Mutating a nanobody against a Rathayibacter arsR-type protein

The target is an HTH arsR-type domain-containing protein from an unclassified Rathayibacter.

Target sequence: MTTRDSFELPDDVLAASDAFGNRVRLAIIDFLVQSGPSTRGAIASALSVNLKTLQFHLAGLRSLGILRVRALQASTGDWHRQEYVLDRARLDVLVLALQEWSAPPQS

Starting nanobody, numbered sequentially along the chain: QVQLQESGGGLVQPGGSLRLSCAASGSISSYKYVGWYRQAPGKQREPVAISSGGGYLLYAEPVKGRFTISRDNAQNKVYLQMNSLKPEDTAVYYCWLYDDPNFESSWGQGTQVTVSS

A model of the two together, with the target as the first chain:
Amino acid sequence: MTTRDSFELPDDVLAASDAFGNRVRLAIIDFLVQSGPSTRGAIASALSVNLKTLQFHLAGLRSLGILRVRALQASTGDWHRQEYVLDRARLDVLVLALQEWSAPPQS
Amino acid sequence: QVQLQESGGGLVQPGGSLRLSCAASGSISSYKYVGWYRQAPGKQREPVAISSGGGYLLYAEPVKGRFTISRDNAQNKVYLQMNSLKPEDTAVYYCWLYDDPNFESSWGQGTQVTVSS
Repeated sequence: MTTRDSFELPDDVLAASDAFGNRVRLAIIDFLVQSGPSTRGAIASALSVNLKTLQFHLAGLRSLGILRVRALQASTGDWHRQEYVLDRARLDVLVLALQEWSAPPQS
Repeated sequence: QVQLQESGGGLVQPGGSLRLSCAASGSISSYKYVGWYRQAPGKQREPVAISSGGGYLLYAEPVKGRFTISRDNAQNKVYLQMNSLKPEDTAVYYCWLYDDPNFESSWGQGTQVTVSS
């Protein structure tokens, strides 16, 4: 890790800050880790967060590559429901980036 | 879509070395990540070594200093040099690509690495 310019950080460290530095975003990630793919309504109910706040944070996590959306099959009804799916491999890389960034200098 | 084929796994004694190769059926230069994961029996798949777009490398703590990831974009290959192997490195090793625009992972079939005395 280098901090010679204290405002220049690796891209994945910045992405990790955006993903993990918010209590609602952490709660969304935690829920999906435990529950697997879930609809927006299920997440909102479990977290007791209003839908507008939830939509804002789901969009943020999608733009970071932490979540993706998959459609449910239309054959079960007249409409497609969406599920949010955690990208575990992407999440793992952000954790590794934080670990590398925070590690003491190698002696 | 892009197909990945690992090779180079096998049985090796503790302290030994192996080099894993991953051949991709298409260009790897545009992927955000290329790297290696592993899965030991009864455990979750875990990251080992990742080559990020932008040119820096990430290693899981248990393998730092022992494993080296490299890639050859011209040949569409990813390598994992594994030195000072330990029994706890025994796992199936998977090649992994991550496509940032589509948020999609591509995985190889895996190659078995077994480290035992």

Every structure and every effect on binding described here is a computational prediction, not a measurement.

1. How does the starting nanobody respond to I50->L, Y56->R, W96->Y and Y98->F? On the target, I50 rests on V93, Y56 hydrogen-bonds to D12, W96 covers A89 and V93, and Y98 lies against R90 while bonding to the G65 backbone. Result: The candidate ranks lower. R56 forms a salt bridge with target D12, but Y96 leaves V93, F98 has no hydroxyl for G65, and nanobody Y33 loses its bond to R90. These losses may outweigh the new charge pair.

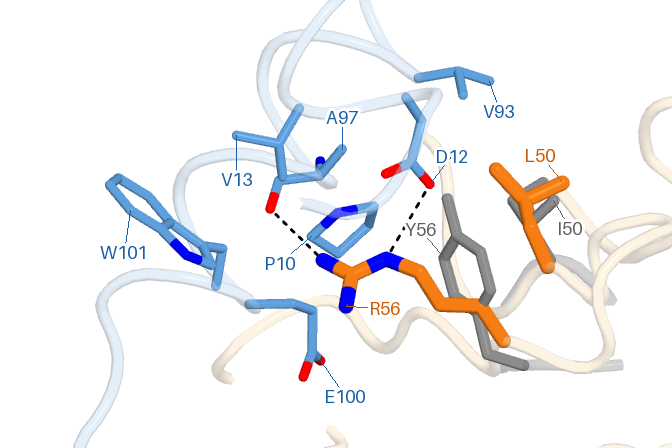
Y56->R and I50->L near target P10, D12, V93 and A97, with old side chains gray, new ones orange and target residues blue. In every panel, a dashed line is a polar contact in that particular model; a bond that most other predictions lack is treated as absent in the text.

2. What do K32->P, Y56->S, N102->T and S105->D do together? K32 in CDR1 forms a salt bridge with target D12, which Y56 also touches. N102 has no steady contact, and S105 grazes target D87 and A89. Result: A large predicted loss, with no reliable pose. Removing partners of D12 while placing an acid near D87 could both contribute.

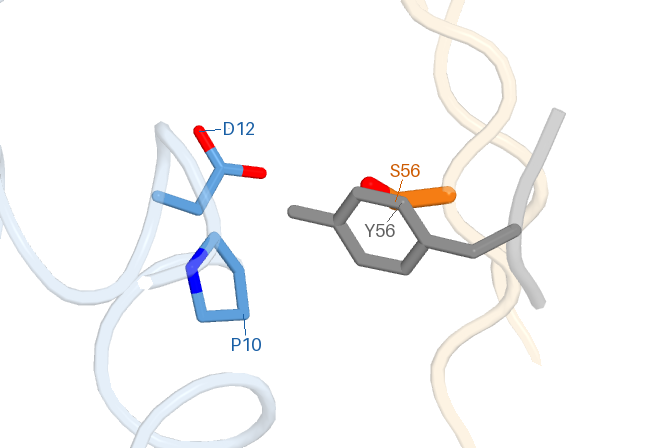
Y56->S beside target P10 and D12.

3. What about Y56->S with Y98->I? These tyrosines, in CDR2 and CDR3, reach target D12 and the G65/R90 patch respectively. Result: The pair is expected to hurt. Neither replacement keeps a steady contact and the nanobody shifts, suggesting that the shorter side chains cannot span the same gaps.

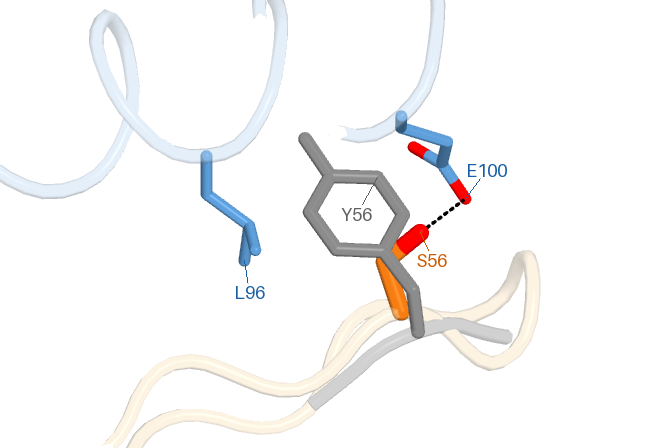
Y56->S with target L96 and E100, the current lead overlaid on the candidate's pose.

4. How does Y98->I fare alongside Y33->N, S52->D and L58->E? Y33 hydrogen-bonds to target D12 and R90 and lies on V93. S52 brushes D12, L58 sits on target L96, A97 and E100, and Y98 meets G65 and R90. Result: The candidate is far inferior by the score, and no convincing pose emerges. The new acids would face target D12 and E100, so repulsion may compound the loss of the rings.

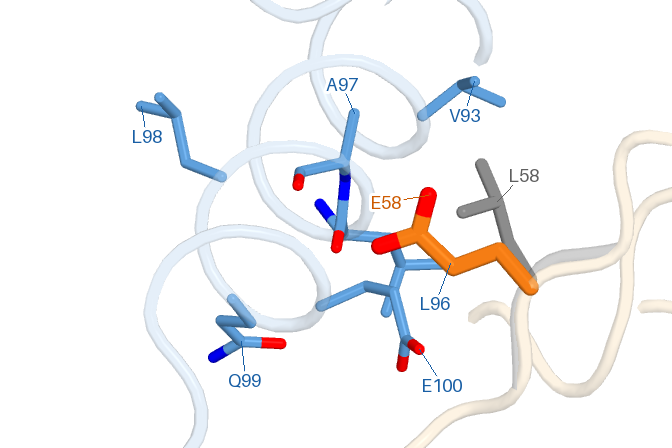
L58->E near target V93, L96, A97 and E100, the candidate overlaid on the current lead's pose.

5. What follows from Y33->N, Y56->P, L58->S and Y59->D? Y33 and Y56 both bond to target D12, L58 covers the helix at L96, A97 and E100, and Y59 only skims L96. Result: The rank is about unchanged. Of the new residues only N33 keeps a steady contact, with target V93. In a shifted pose, nanobody Y37 bonds to target D92, I50 reaches L96 and S52 bonds to E100, which may compensate. The starting nanobody remains the current lead.

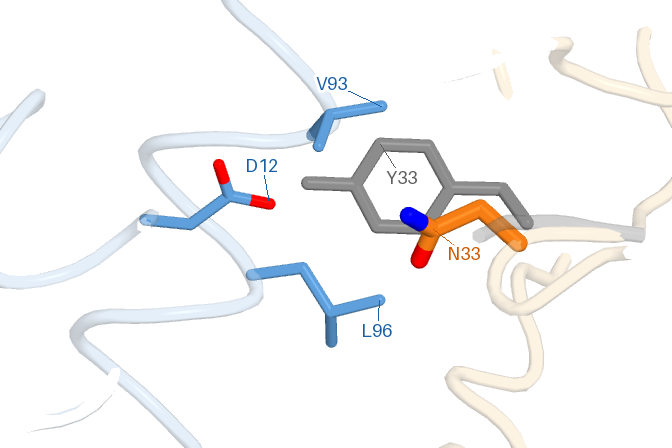
Y33->N with target D12, V93 and L96, the current lead overlaid on the candidate's pose.

6. What is the effect of I50->F with F103->I? I50 in CDR2 touches target V93, and F103 in CDR3 rests on target G65. Result: They are predicted to impair binding. F50 extends to target L96, but I103 has no steady contact, and the pose moves so that K32 and Y56 release D12. The added bulk at 50 or the missing ring at 103 could be responsible.

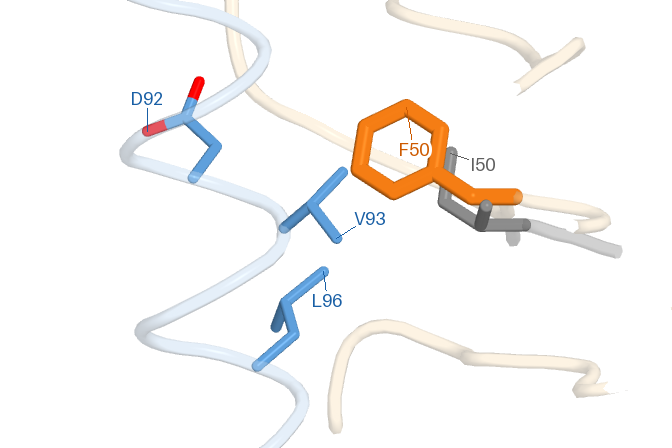
I50->F against target D92, V93 and L96.

7. How do I50->L, S52->N, Y98->F and F103->S combine? On the target, I50 meets V93, S52 lightly touches D12, Y98 engages R90 and G65, and F103 also covers G65. Result: The candidate ranks far lower and has no dependable pose. Losing both the Y98 hydroxyl and the F103 ring plausibly loosens CDR3 from the G65 loop.

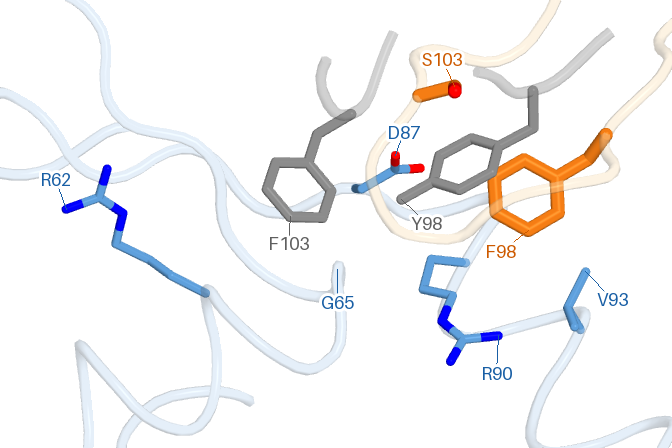
Y98->F and F103->S near target R62, G65, D87 and R90.

8. What happens with W96->Y and N102->T, both in CDR3? W96 lies across target A89 and V93, while N102 makes no lasting contact. Result: A predicted gain, and this candidate becomes the current lead. Y96 keeps only target A89, and T102 stays free. Nanobody S52 replaces Y56 as a hydrogen-bond partner of target D12, and F103 reaches L64. The smaller ring may let the loops settle differently, but W96->Y was also in candidate 1, and neither mutation is tested alone.

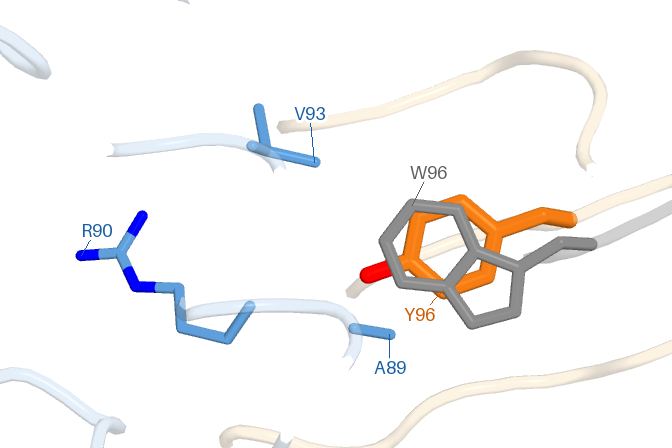
W96->Y beside target A89, R90 and V93.

9. What do Y59->F and S105->P do to the current lead? Y59 is at the fringe of target L96, and S105 at the fringe of D87. Result: They are expected to hurt badly. Both replacements remain marginal contacts, yet the pose shifts, separating S52 from target D12, Y56 from P10 and F103 from S63. Proline restricts the backbone and may reshape CDR3.

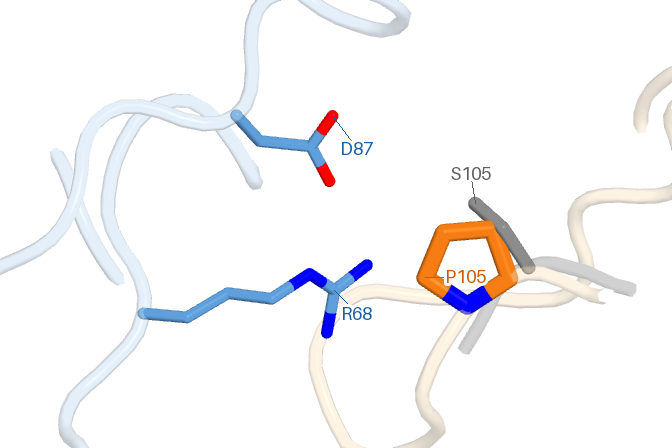
S105->P near target R68 and D87.

10. What about D99->S with S105->N? D99 has no steady partner on the target, and S105 only just reaches D87 in a target loop. Result: The candidate is superior by the score and takes over as the current lead. N105 hydrogen-bonds to target D87, although F103 loses S63 and L64. The longer amide probably closes a gap that serine leaves. S99 makes no steady contact, but removing a negative charge may also suit this acid-rich site.

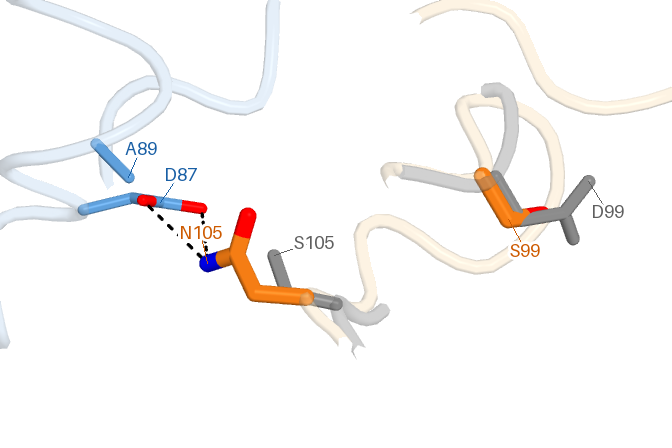
S105->N and D99->S with target D87 and A89.

11. How do S52->K and G54->D perform in CDR2? S52 hydrogen-bonds to target D12, and G54 has no regular contact. Result: Predicted binding is essentially level, and the current lead stays. K52 forms salt bridges with target D11 and D12, and K32 gains one with D11. However, D54 sits near the like-charged D11, so attraction and repulsion may cancel.

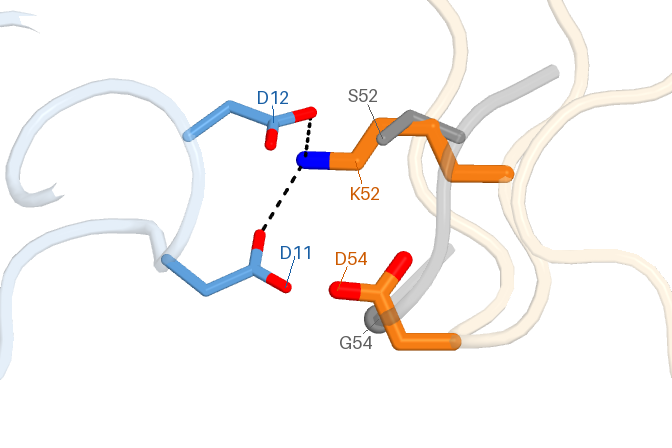
S52->K and G54->D facing target D11 and D12.

12. What comes of L57->Y and L58->Y? L57 grazes target E100, while L58 fits against L96, A97 and E100 on the same helix. Result: A large predicted loss. Y57 has no steady contact, Y58 hardly reaches target L96, and the nanobody shifts, costing Y33 its bond to R90. The rings may be too bulky to sit as the leucines do.

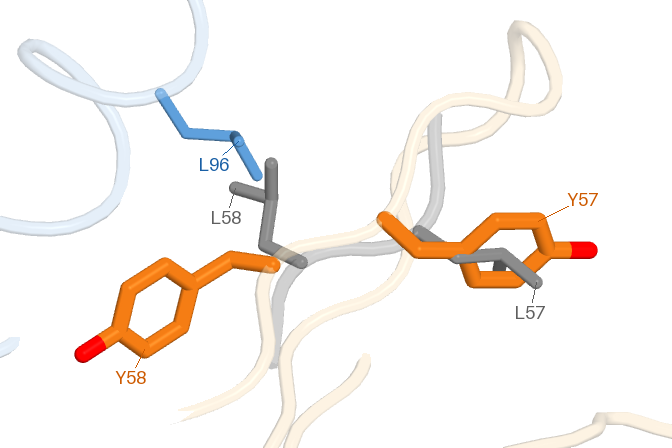
L58->Y and L57->Y near target L96, the current lead overlaid on the candidate's pose.

13. How does CDR3 take D100->S, T102->N, F103->R and N105->S? D100 and T102 have no steady contacts, F103 lies on target G65, and N105 bonds to D87. Result: The candidate ranks much lower and adopts a different pose. S100 bonds to target D12 and R103 to the S63 backbone, but R103 also approaches the positive R90, and the D87 bond is gone. Either of these last changes could contribute.

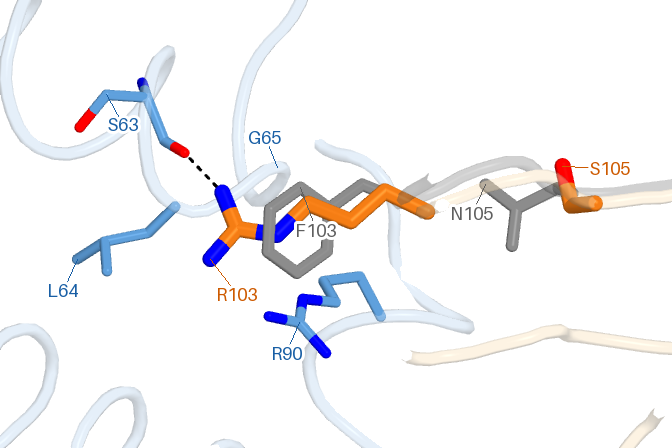
F103->R and N105->S with target S63, L64, G65 and R90, the current lead overlaid on the candidate's pose.

14. What happens with Y33->K and L58->M? Y33 links target D12, R90 and V93, and L58 lies along target L96, A97 and E100. Result: The pair is predicted to impair binding severely. M58 preserves the leucine's contacts. K33 pairs with target D12 but sits near R90, while K32 and S52 lose D12. A positive charge seems poorly suited to a spot flanked by both an acid and an arginine.

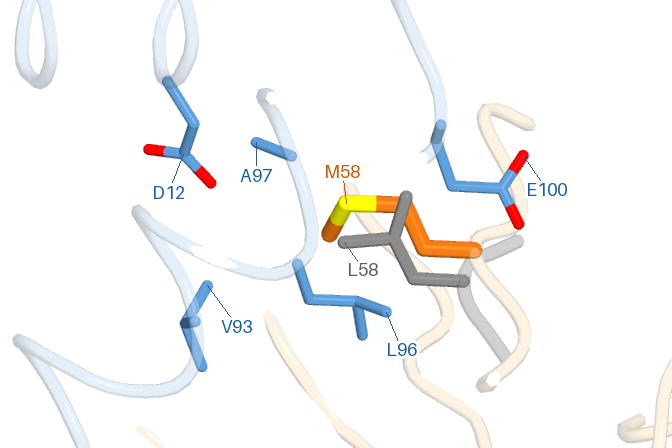
L58->M near target V93, L96, A97 and E100.

15. What about I50->R with Y98->M? In the current lead, I50 contacts target V93 and Y98 lies against R90. Result: The candidate is greatly inferior by the score, with no trustworthy pose. Arginine would bring a charge onto a nonpolar stretch of helix, and methionine offers R90 no ring, so both are plausible causes.

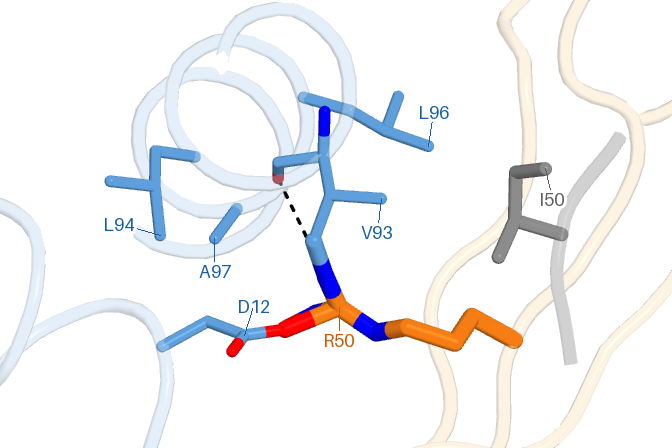
I50->R among target D12, V93, L96 and A97.

16. How do Y33->Q, Y56->F, Y98->M and N105->H fare? On the target, Y33 engages D12, R90 and V93, Y56 rests on P10, Y98 on R90, and N105 bonds to D87. Result: The rank falls sharply. F56, M98 and H105 retain those partners, but Q33 keeps only the D12 bond, while K32 loses target D12 and I50 loses V93. The centre of the interface may loosen without the compensating shift seen in candidate 5.

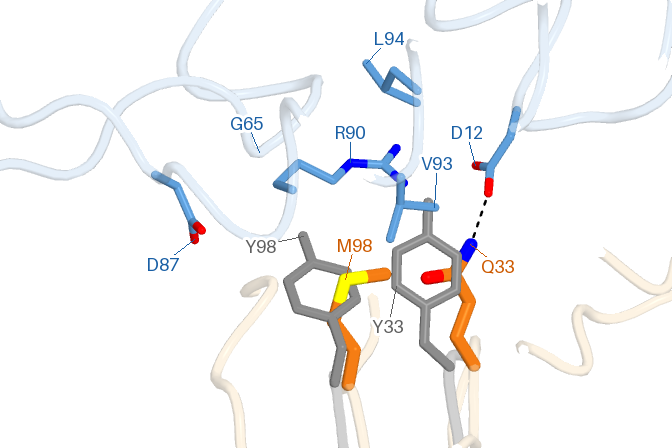
Y33->Q and Y98->M near target D12, G65, R90 and V93.

17. What do S52->K and G54->D do when joined by G53->S and P101->K? S52 bonds to target D12, and the other positions have no steady contacts. Result: The set is predicted to improve binding and becomes the current lead. The charge contacts of candidate 11 return, including D54 near target D11, and F103 regains S63. Since that candidate was neutral, the difference points to G53->S, P101->K or both. Neither touches the target steadily, so loop shape or overall charge may be at work.

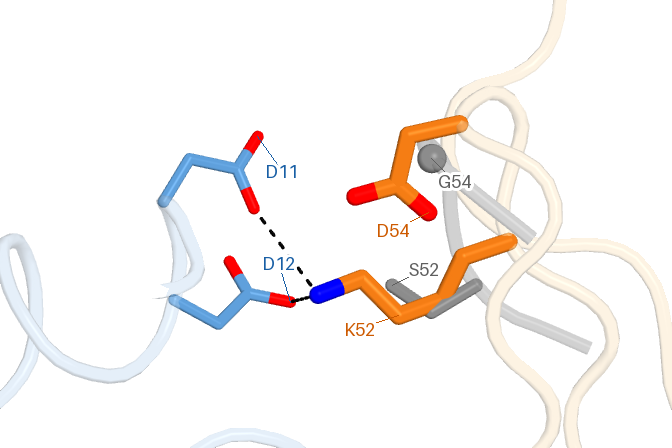
S52->K and G54->D next to target D11 and D12.

18. What is the effect of Y96->F, Y98->H, F103->L and N105->F? These CDR3 residues meet the target at A89, R90, the S63/G65 patch and D87 respectively. Result: A large predicted loss. F105 spreads over target D87, A89, R90 and V93, H98 bonds to R90, and L103 touches L64 and G65. But F96 loses A89, and in the shifted pose Y33 gives up its bond to R90. The bulky F105 may displace its neighbours.

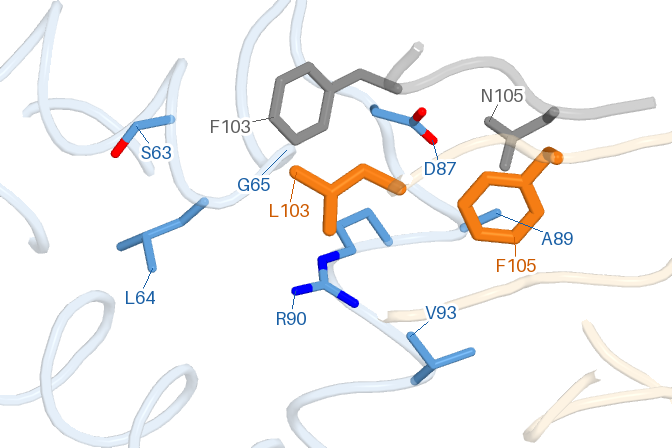
F103->L and N105->F with target L64, G65, D87, A89, R90 and V93.

Candidate 17 is the best overall, ranking far above the start with a confidently predicted interface. It carries S52->K, G53->S, G54->D, W96->Y, D99->S, P101->K, N102->T and S105->N.

Final nanobody sequence: QVQLQESGGGLVQPGGSLRLSCAASGSISSYKYVGWYRQAPGKQREPVAISKSDGYLLYAEPVKGRFTISRDNAQNKVYLQMNSLKPEDTAVYYCYLYSDKTFENSWGQGTQVTVSS

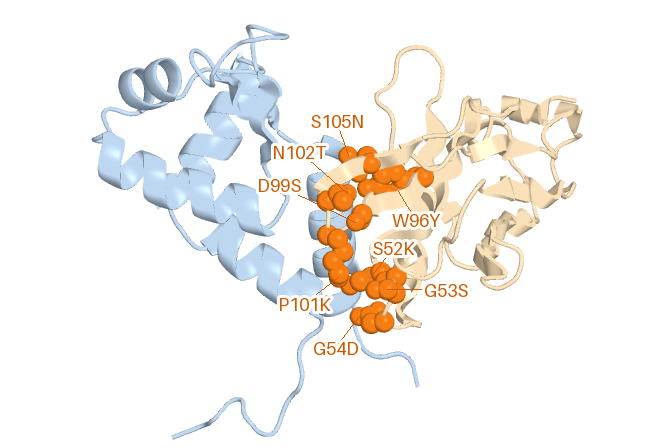
The final complex, with the target pale blue, the nanobody pale orange and side chains that differ from the start as orange spheres.

What does this target want from a binder? The predictions favor nonpolar and aromatic cover for its helix from A89 to E100. Nanobody Y37, Y96 and W107 meet target A89, P47 meets D92 and L96, and the moderately sized I50 and L58 cover V93 and L96/A97. Nanobody Y98 lies on target R90, F103 on S63 and G65, and Y56 on P10. Every candidate that replaces I50, Y98 or F103 ranks lower, though always with other mutations present.

Around this core, the favored design matches polar partners. Its Y33 bridges target D12 and R90, its N105 bonds to D87, and its lysines face acids: K32 and K52 at D11 and D12, and K64 at E100. The predictions argue against positive charges at nanobody 33, 50 or 103, added bulk at 50 or 58, and proline or phenylalanine at 105. Acids facing the target's acids also look risky, although D54 is tolerated beside K52. Because mutations come in groups, these preferences are inferences, and new contacts often bring no predicted gain when they disturb existing ones.